Interviewer: What surface does this nanobody cover on its target, a blue (type 1) copper domain-containing protein from a Vulcanimicrobiota bacterium?

The target sequence is: MRKYLGALALLLTACTAGGIPSSSGGGGGGVTINISLSQFGPHSTPYGQSGGFSPSVTTVSVGTQLHFTNIDNFCCHTATLIPNATSFPSGSPFTQKATQPSGSTLSGGFSSGALQPNASSQTITADQPGTYLYGCYFHYGAPMRAAIVVQ

The starting nanobody is: QVQLVESGGGLVQAGDSLRLSCAASGRTSSLYVVAWFRQAPGKEREFVAAIFWRYGVGYYADSVRGRFTISKDNAKNTVNLRMNSLKSEDTAIYYCAAVDDDGGKFDISPGYYDYWGQGTQVTVSS

Here is the predicted structure of the unmutated complex.
Amino acid sequence: MRKYLGALALLLTACTAGGIPSSSGGGGGGVTINISLSQFGPHSTPYGQSGGFSPSVTTVSVGTQLHFTNIDNFCCHTATLIPNATSFPSGSPFTQKATQPSGSTLSGGFSSGALQPNASSQTITADQPGTYLYGCYFHYGAPMRAAIVVQ
Amino acid sequence: QVQLVESGGGLVQAGDSLRLSCAASGRTSSLYVVAWFRQAPGKEREFVAAIFWRYGVGYYADSVRGRFTISKDNAKNTVNLRMNSLKSEDTAIYYCAAVDDDGGKFDISPGYYDYWGQGTQVTVSS
Repeated sequence: MRKYLGALALLLTACTAGGIPSSSGGGGGGVTINISLSQFGPHSTPYGQSGGFSPSVTTVSVGTQLHFTNIDNFCCHTATLIPNATSFPSGSPFTQKATQPSGSTLSGGFSSGALQPNASSQTITADQPGTYLYGCYFHYGAPMRAAIVVQ
Repeated sequence: QVQLVESGGGLVQAGDSLRLSCAASGRTSSLYVVAWFRQAPGKEREFVAAIFWRYGVGYYADSVRGRFTISKDNAKNTVNLRMNSLKSEDTAIYYCAAVDDDGGKFDISPGYYDYWGQGTQVTVSS
């Protein structure tokens, strides 16, 4: 298990009498990972070649709420968990369509589904320590894949 | 069902610029990506740059990012590769390749591309 010294902001849960924490449409209190095939080229990481996501390796604390946003002006990208991976597979690991949003935690498996330009994913919670590799269902081999480290 | 014809190759000096063109004809409305690959003697074909046909968005191999620009001329169904600051390691046969839209999939592996041109030689002398 890789250890990171994380600075953390516990951005959990505003108490709100007006539902202000539900302003999830703009990625309010959480960490946003940006998706762009056109802007984020290949990048070496300890897990292999990353691309398409910024940051290439995102380090957060347990409980962090994450959102993925497609900042390309074209359709479509996903952020989809690569289950049980310790390094990026050489070929696409996605055998099932990942075009619909699914899941709400890193450890439970997730996909943002197909994100239109400027769309953001559902909230994905960094629920348990560990390293979570993920990629785009459509463009994995570009490469379009990255890592989240929860500590 | 798509034909690709490259042009613009030649002999240049290191530091020069060169512009390659790829003319696409046939059923081009089905295309998803047009890409440039190159093959140096004794090496495998390697990805250089791609453009998403309908969107006009370019994507580049790391070795050429910042030096090469891919663009599409919609009126002529032509994809251009402007190569600036050429180096001797850019010497290769440059191939235009394309693939139809099949579920929005894209890859930089040559095996994903169904249509290929005949290639155009670029030689960069020092």

Designer: It covers a patch of loops rich in aromatic and small nonpolar residues. Every structure and change in binding here comes from computation, not measurement. Numbering runs sequentially along each chain, without an antibody scheme.

The binder's CDR2 lies against the target's Leu37, Phe74 and Ala142, while CDR3 follows the target loop from Tyr137 to Ala142. From CDR1, Tyr32 hydrogen-bonds to the target's His139.

Interviewer: Each mutant is compared with the incumbent, the best design so far. What does Tyr59→Glu do in CDR2?

Designer: Predicted affinity is far lower. Tyr59 rests against the target's Leu37 and Ala142 and hydrogen-bonds to the Ala142 backbone. With glutamate, the complex cannot be modelled reliably. A shorter, charged side chain probably replaces neither the ring's nonpolar surface nor its hydroxyl.

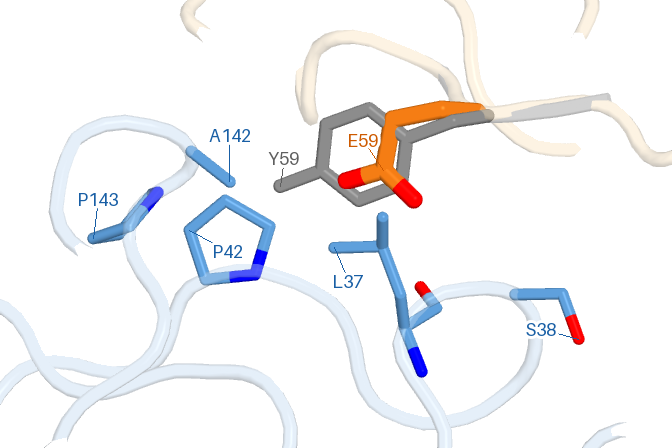
Tyr59→Glu is overlaid near the target's Leu37 and Ala142, with the old side chain gray, the new one orange and target residues blue. Here and below, any dashes link polar atoms that lie close in one sampled model; a bond that most other predictions lack is treated as absent in the text.

Interviewer: And Tyr55→Leu/Gly104→Tyr, in CDR2 and CDR3?

Designer: This mutant also has much lower predicted affinity. Tyr55 ordinarily leans on the target's Phe74, and the Gly104 backbone hydrogen-bonds to the target's His139. The mutant has no dependable placement. A bulky tyrosine might crowd the target loop, but the two substitutions cannot be judged separately.

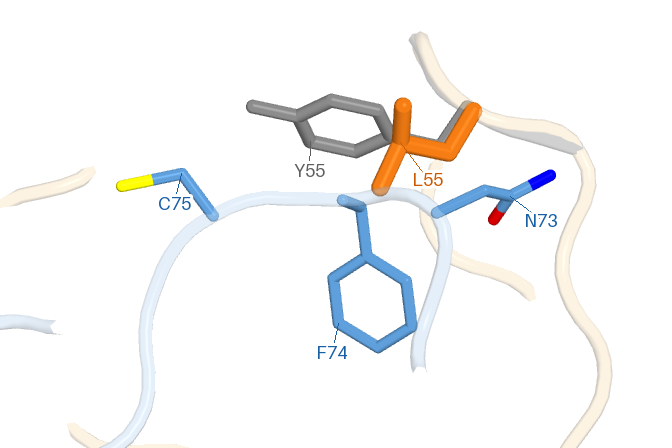
Tyr55→Leu is overlaid beside the target's Asn73, Phe74 and Cys75.

Interviewer: What about Phe106→Tyr in CDR3?

Designer: Predicted affinity is about the same, and the starting design stays. Tyrosine keeps the backbone hydrogen bond to the target's Phe138 and the contact with Ala142. It loses phenylalanine's contacts with the target's Leu37 and His139, and the binder's Lys105 leaves the target's Tyr137. Those losses seem tolerable here.

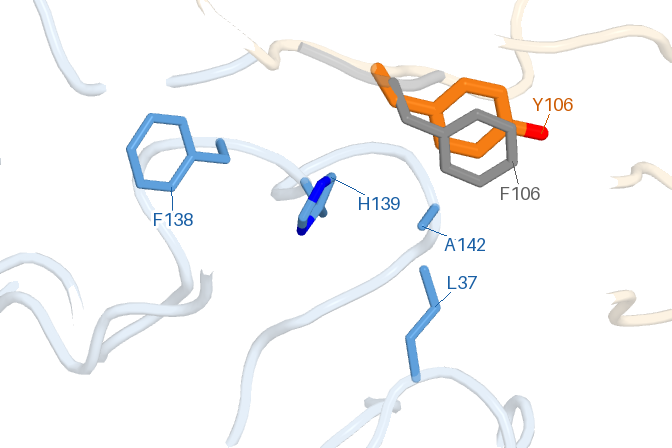
Phe106→Tyr appears with the target's Leu37, Phe138, His139 and Ala142.

Interviewer: How does Tyr32→Lys/Tyr55→Ala fare?

Designer: It gives far lower predicted affinity. Both rings go, one that hydrogen-bonds to the target's His139 and one that meets Phe74, and the binding arrangement becomes uncertain. Flexible lysine may be a poor partner for histidine, and alanine has little reach, so either could contribute.

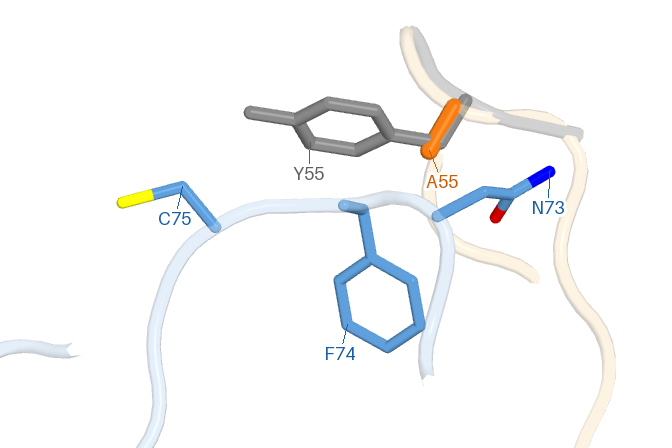
Tyr55→Ala is superimposed near the target's Asn73, Phe74 and Cys75.

Interviewer: Take Tyr59→Trp/Phe106→Pro.

Designer: Predicted affinity is much lower, with no trustworthy model of the complex. Tryptophan lacks the hydroxyl that could reach the target's Ala142 backbone. Proline removes the ring lying against the target's Leu37, His139 and Ala142, and has no amide hydrogen, which may disturb the backbone pairing with Phe138. Neither can be singled out.

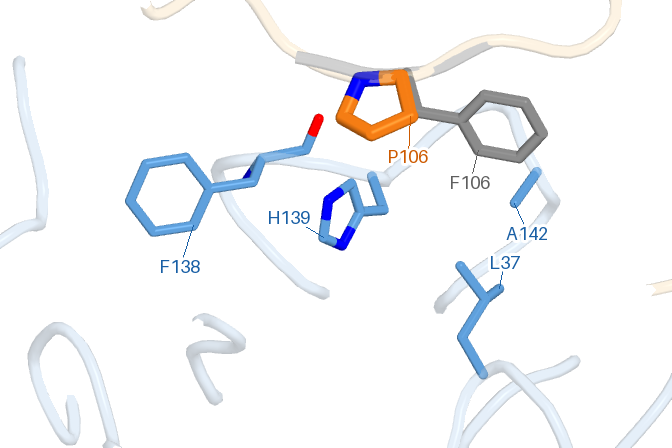
Phe106→Pro is overlaid among the target's Leu37, Phe138, His139 and Ala142.

Interviewer: What happens with Gly58→Glu in CDR2?

Designer: Predicted affinity is lower. Gly58 only grazes the target's Ser38, yet with glutamate the nanobody's placement is doubtful. A negative charge may be unwelcome here, though the contacts do not explain why.

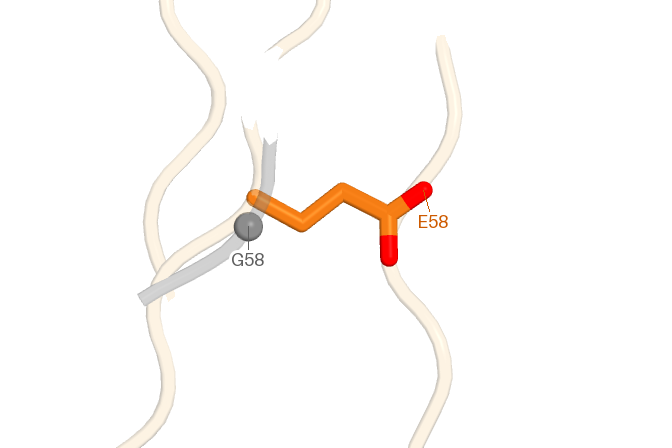
Gly58→Glu is shown with no target residue near enough to draw.

Interviewer: Suppose Phe106→Tyr comes with a neighbouring substitution, as Phe106→Tyr/Asp107→Arg.

Designer: The pair has far lower predicted affinity. In the incumbent, Phe106 pairs with the target's Phe138 backbone and Asp107 sits against the target's Gly141. The mutant settles into no clear arrangement. Since tyrosine alone is neutral in this background, suspicion falls on the longer, oppositely charged arginine, alone or in combination.

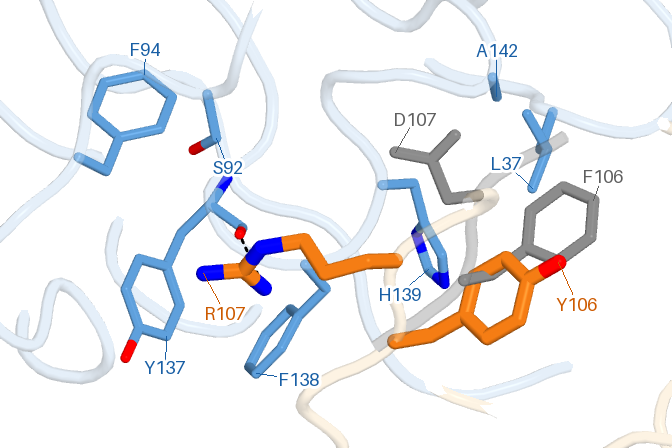
Phe106→Tyr/Asp107→Arg is shown with target residues including Leu37, Tyr137, Phe138, His139 and Ala142.

Interviewer: And Ile108→Val in CDR3?

Designer: Predicted affinity is essentially unchanged, so isoleucine stays. Both side chains touch the target's Ala142. They share a nonpolar, beta-branched shape, and isoleucine's extra carbon apparently adds little.

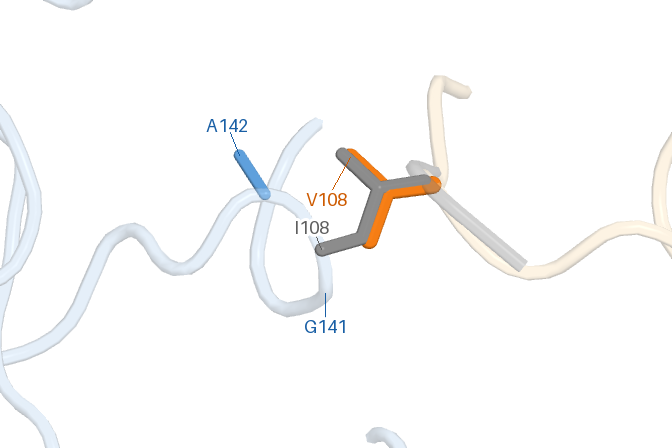
Ile108→Val sits beside the target's Gly141 and Ala142.

Interviewer: What does Tyr55→His do by itself?

Designer: Predicted affinity is higher, and this mutant becomes the incumbent. Unlike tyrosine, which lies against the target's Phe74, histidine makes no persistent target contact in this model. Meanwhile the binder's Ile108 gains a backbone hydrogen bond with the target's Gly141, and Gly104 loses its bond to His139. The smaller ring may let the nanobody settle differently, so the benefit looks indirect.

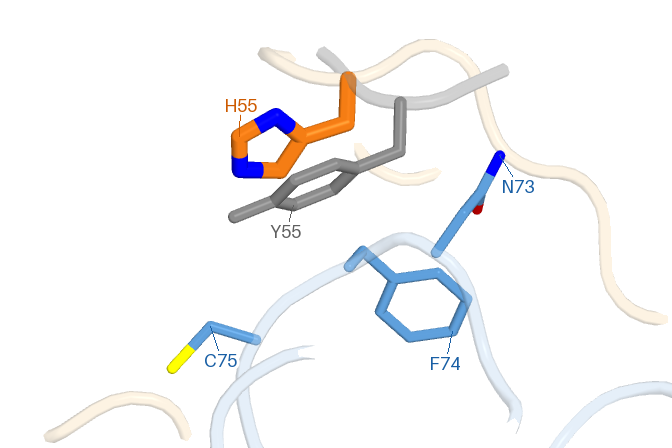
Tyr55→His is drawn with the target's Asn73, Phe74 and Cys75.

Interviewer: With His55 in place, how does Phe106→Tyr do?

Designer: This time predicted affinity is lower. Both residues make the backbone bond to the target's Phe138 and touch Ala142, so the contacts leave the difference unexplained. Perhaps the adjusted fit accommodates a polar hydroxyl less easily.

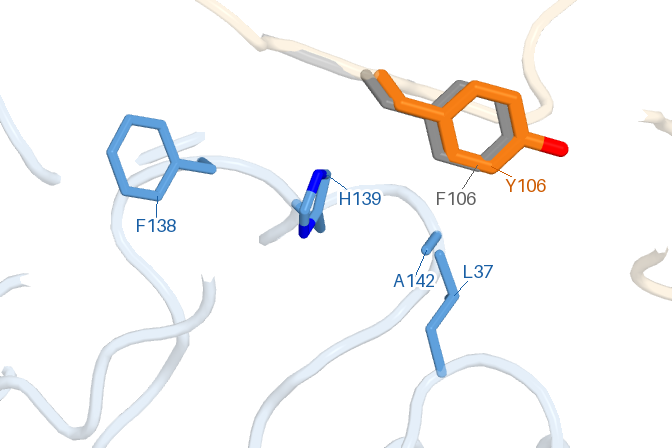
Phe106→Tyr is seen near the target's Leu37, Phe138, His139 and Ala142.

Interviewer: What about Lys105→Ile in CDR3?

Designer: It has higher predicted affinity and is carried forward alongside His55. In the previous incumbent, lysine touches only the target's Tyr137, whereas isoleucine meets both Tyr137 and Phe138. A branched hydrocarbon plausibly suits these aromatic rings better than a flexible, charged chain.

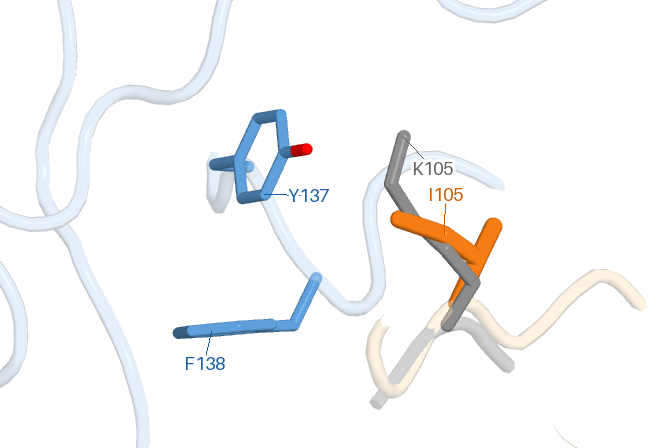
Lys105→Ile lies by the target's Tyr137 and Phe138.

Interviewer: And Gly104→Ala/Tyr113→Phe, both in CDR3?

Designer: Predicted affinity is higher again, and both join the incumbent. Glycine merely brushes the target's Phe138 and His139, while alanine rests on Phe138. Its methyl may fill a small gap and restrain the loop. Position 113 has no lasting target contact with either ring. That makes alanine easier to explain, but neither substitution can take the credit alone.

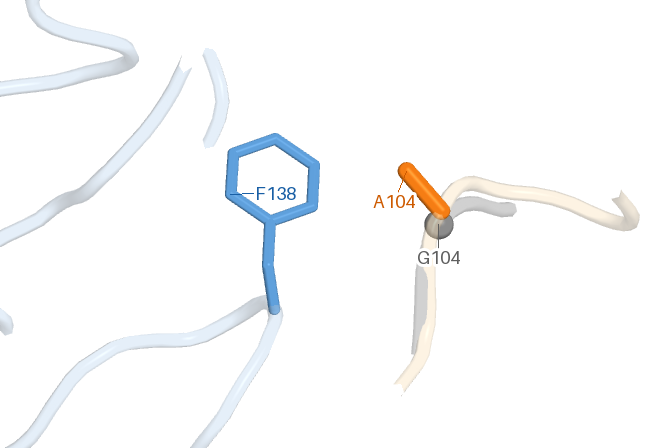
Gly104→Ala is shown next to the target's Phe138.

Interviewer: How about Phe106→Asn?

Designer: Far lower predicted affinity results. Phenylalanine touches the target's Ala142 and bonds through its backbone to Phe138, while the asparagine mutant cannot be placed with confidence. Asparagine could in principle make the same backbone bond, which suggests that the large nonpolar ring helps hold this segment in position.

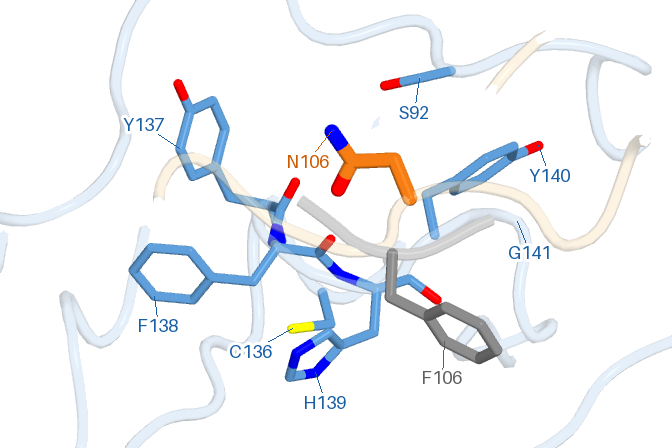
Phe106→Asn is overlaid near the target's loop from Cys136 to Gly141.

Interviewer: What comes of Asp107→Asn/Ile108→Leu?

Designer: Predicted affinity is much lower, although both substitutions look conservative. Asp107 meets the target's Gly141, and Ile108 bonds to the Gly141 backbone and touches Ala142. The mutant's binding geometry is unresolved. Losing the charge or moving the branch point could reshape the loop. The latter would fit with valine being tolerated, but neither is isolated.

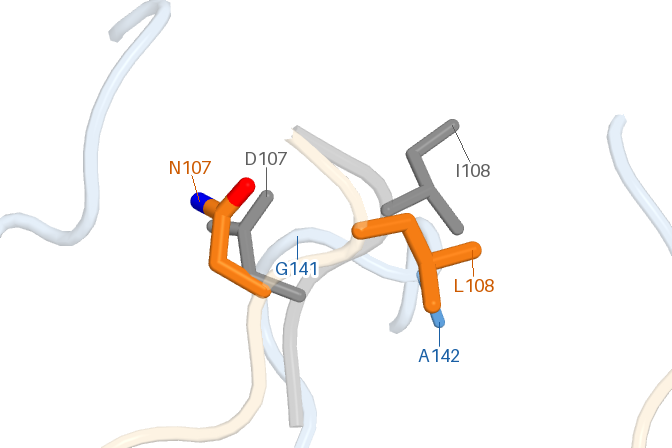
Asp107→Asn/Ile108→Leu appears beside the target's Gly141 and Ala142.

Interviewer: And Gly58→Arg?

Designer: Predicted affinity hardly moves, so glycine remains. Arginine, like glycine, only skims the target's Ser38. Room for such a long side chain suggests that size is not glutamate's problem, although the backgrounds differ.

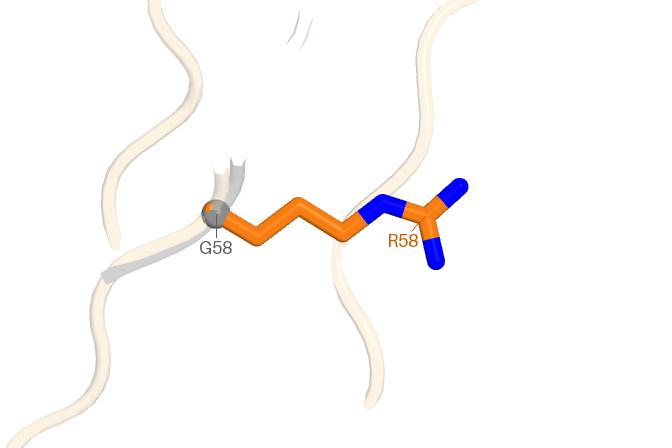
Gly58→Arg is pictured without target residues, none being close enough.

Interviewer: What does Phe106→Tyr do in the present incumbent?

Designer: Here predicted affinity is far lower. Phenylalanine retains its backbone bond to the target's Phe138 and its contact with Ala142, but tyrosine yields no credible complex. The same substitution has gone from neutral to unfavourable to severely so. The surrounding changes may leave less freedom to accommodate the hydroxyl, though no contact shows this.

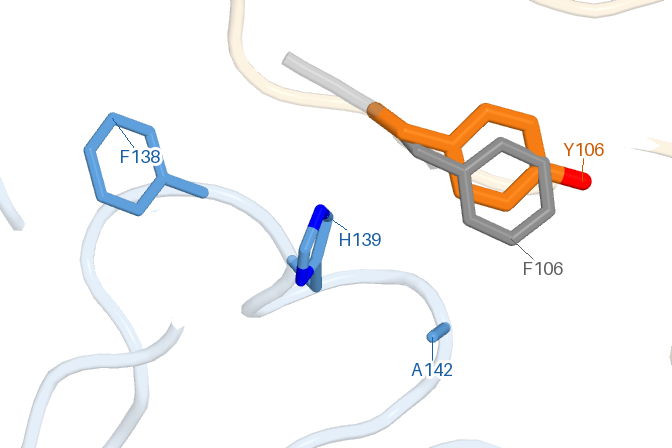
Phe106→Tyr is superimposed near the target's Phe138, His139 and Ala142.

Interviewer: Which design is best overall?

Designer: The one carrying Tyr55→His/Gly104→Ala/Lys105→Ile/Tyr113→Phe. Its predicted affinity is far higher than the starting nanobody's, and its interface is confidently modelled. In this model His55 does touch the target's Phe74, and the binder's framework residue Asp62 meets the target's Pro42.

Its sequence is: QVQLVESGGGLVQAGDSLRLSCAASGRTSSLYVVAWFRQAPGKEREFVAAIFWRHGVGYYADSVRGRFTISKDNAKNTVNLRMNSLKSEDTAIYYCAAVDDDGAIFDISPGYFDYWGQGTQVTVSS

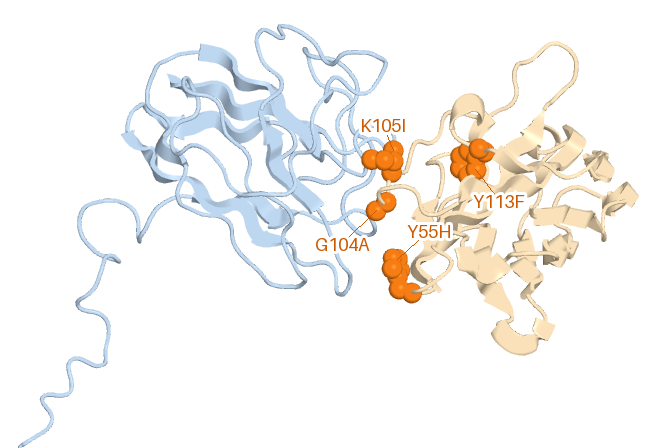
The whole final complex shows the target in pale blue, the binder in pale orange and the substituted side chains as orange spheres.

Interviewer: So what does this target want from a binder?

Designer: The predictions favour a CDR3 that follows the target's loop, with backbone hydrogen bonds from binder positions 106 and 108 to Phe138 and Gly141. They favour nonpolar isoleucine at 105 against the target's Tyr137 and Phe138, phenylalanine at 106, and a beta-branched residue at 108 against Ala142. Small alanine at 104 is favoured together with Phe113, and aspartate is best kept at 107.

Elsewhere, they favour histidine at 55 and keeping Tyr59 for its contact with the target's Leu37 and its bond to Ala142. The binder's Tyr32, Phe52 and Val57 complete the interface at the target's His139, Leu37 and Phe74, respectively, though none is varied alone.

The predictions argue against glutamate at 58 or 59, asparagine or tyrosine at 106, and assuming that a substitution tolerated in one background will be tolerated in another.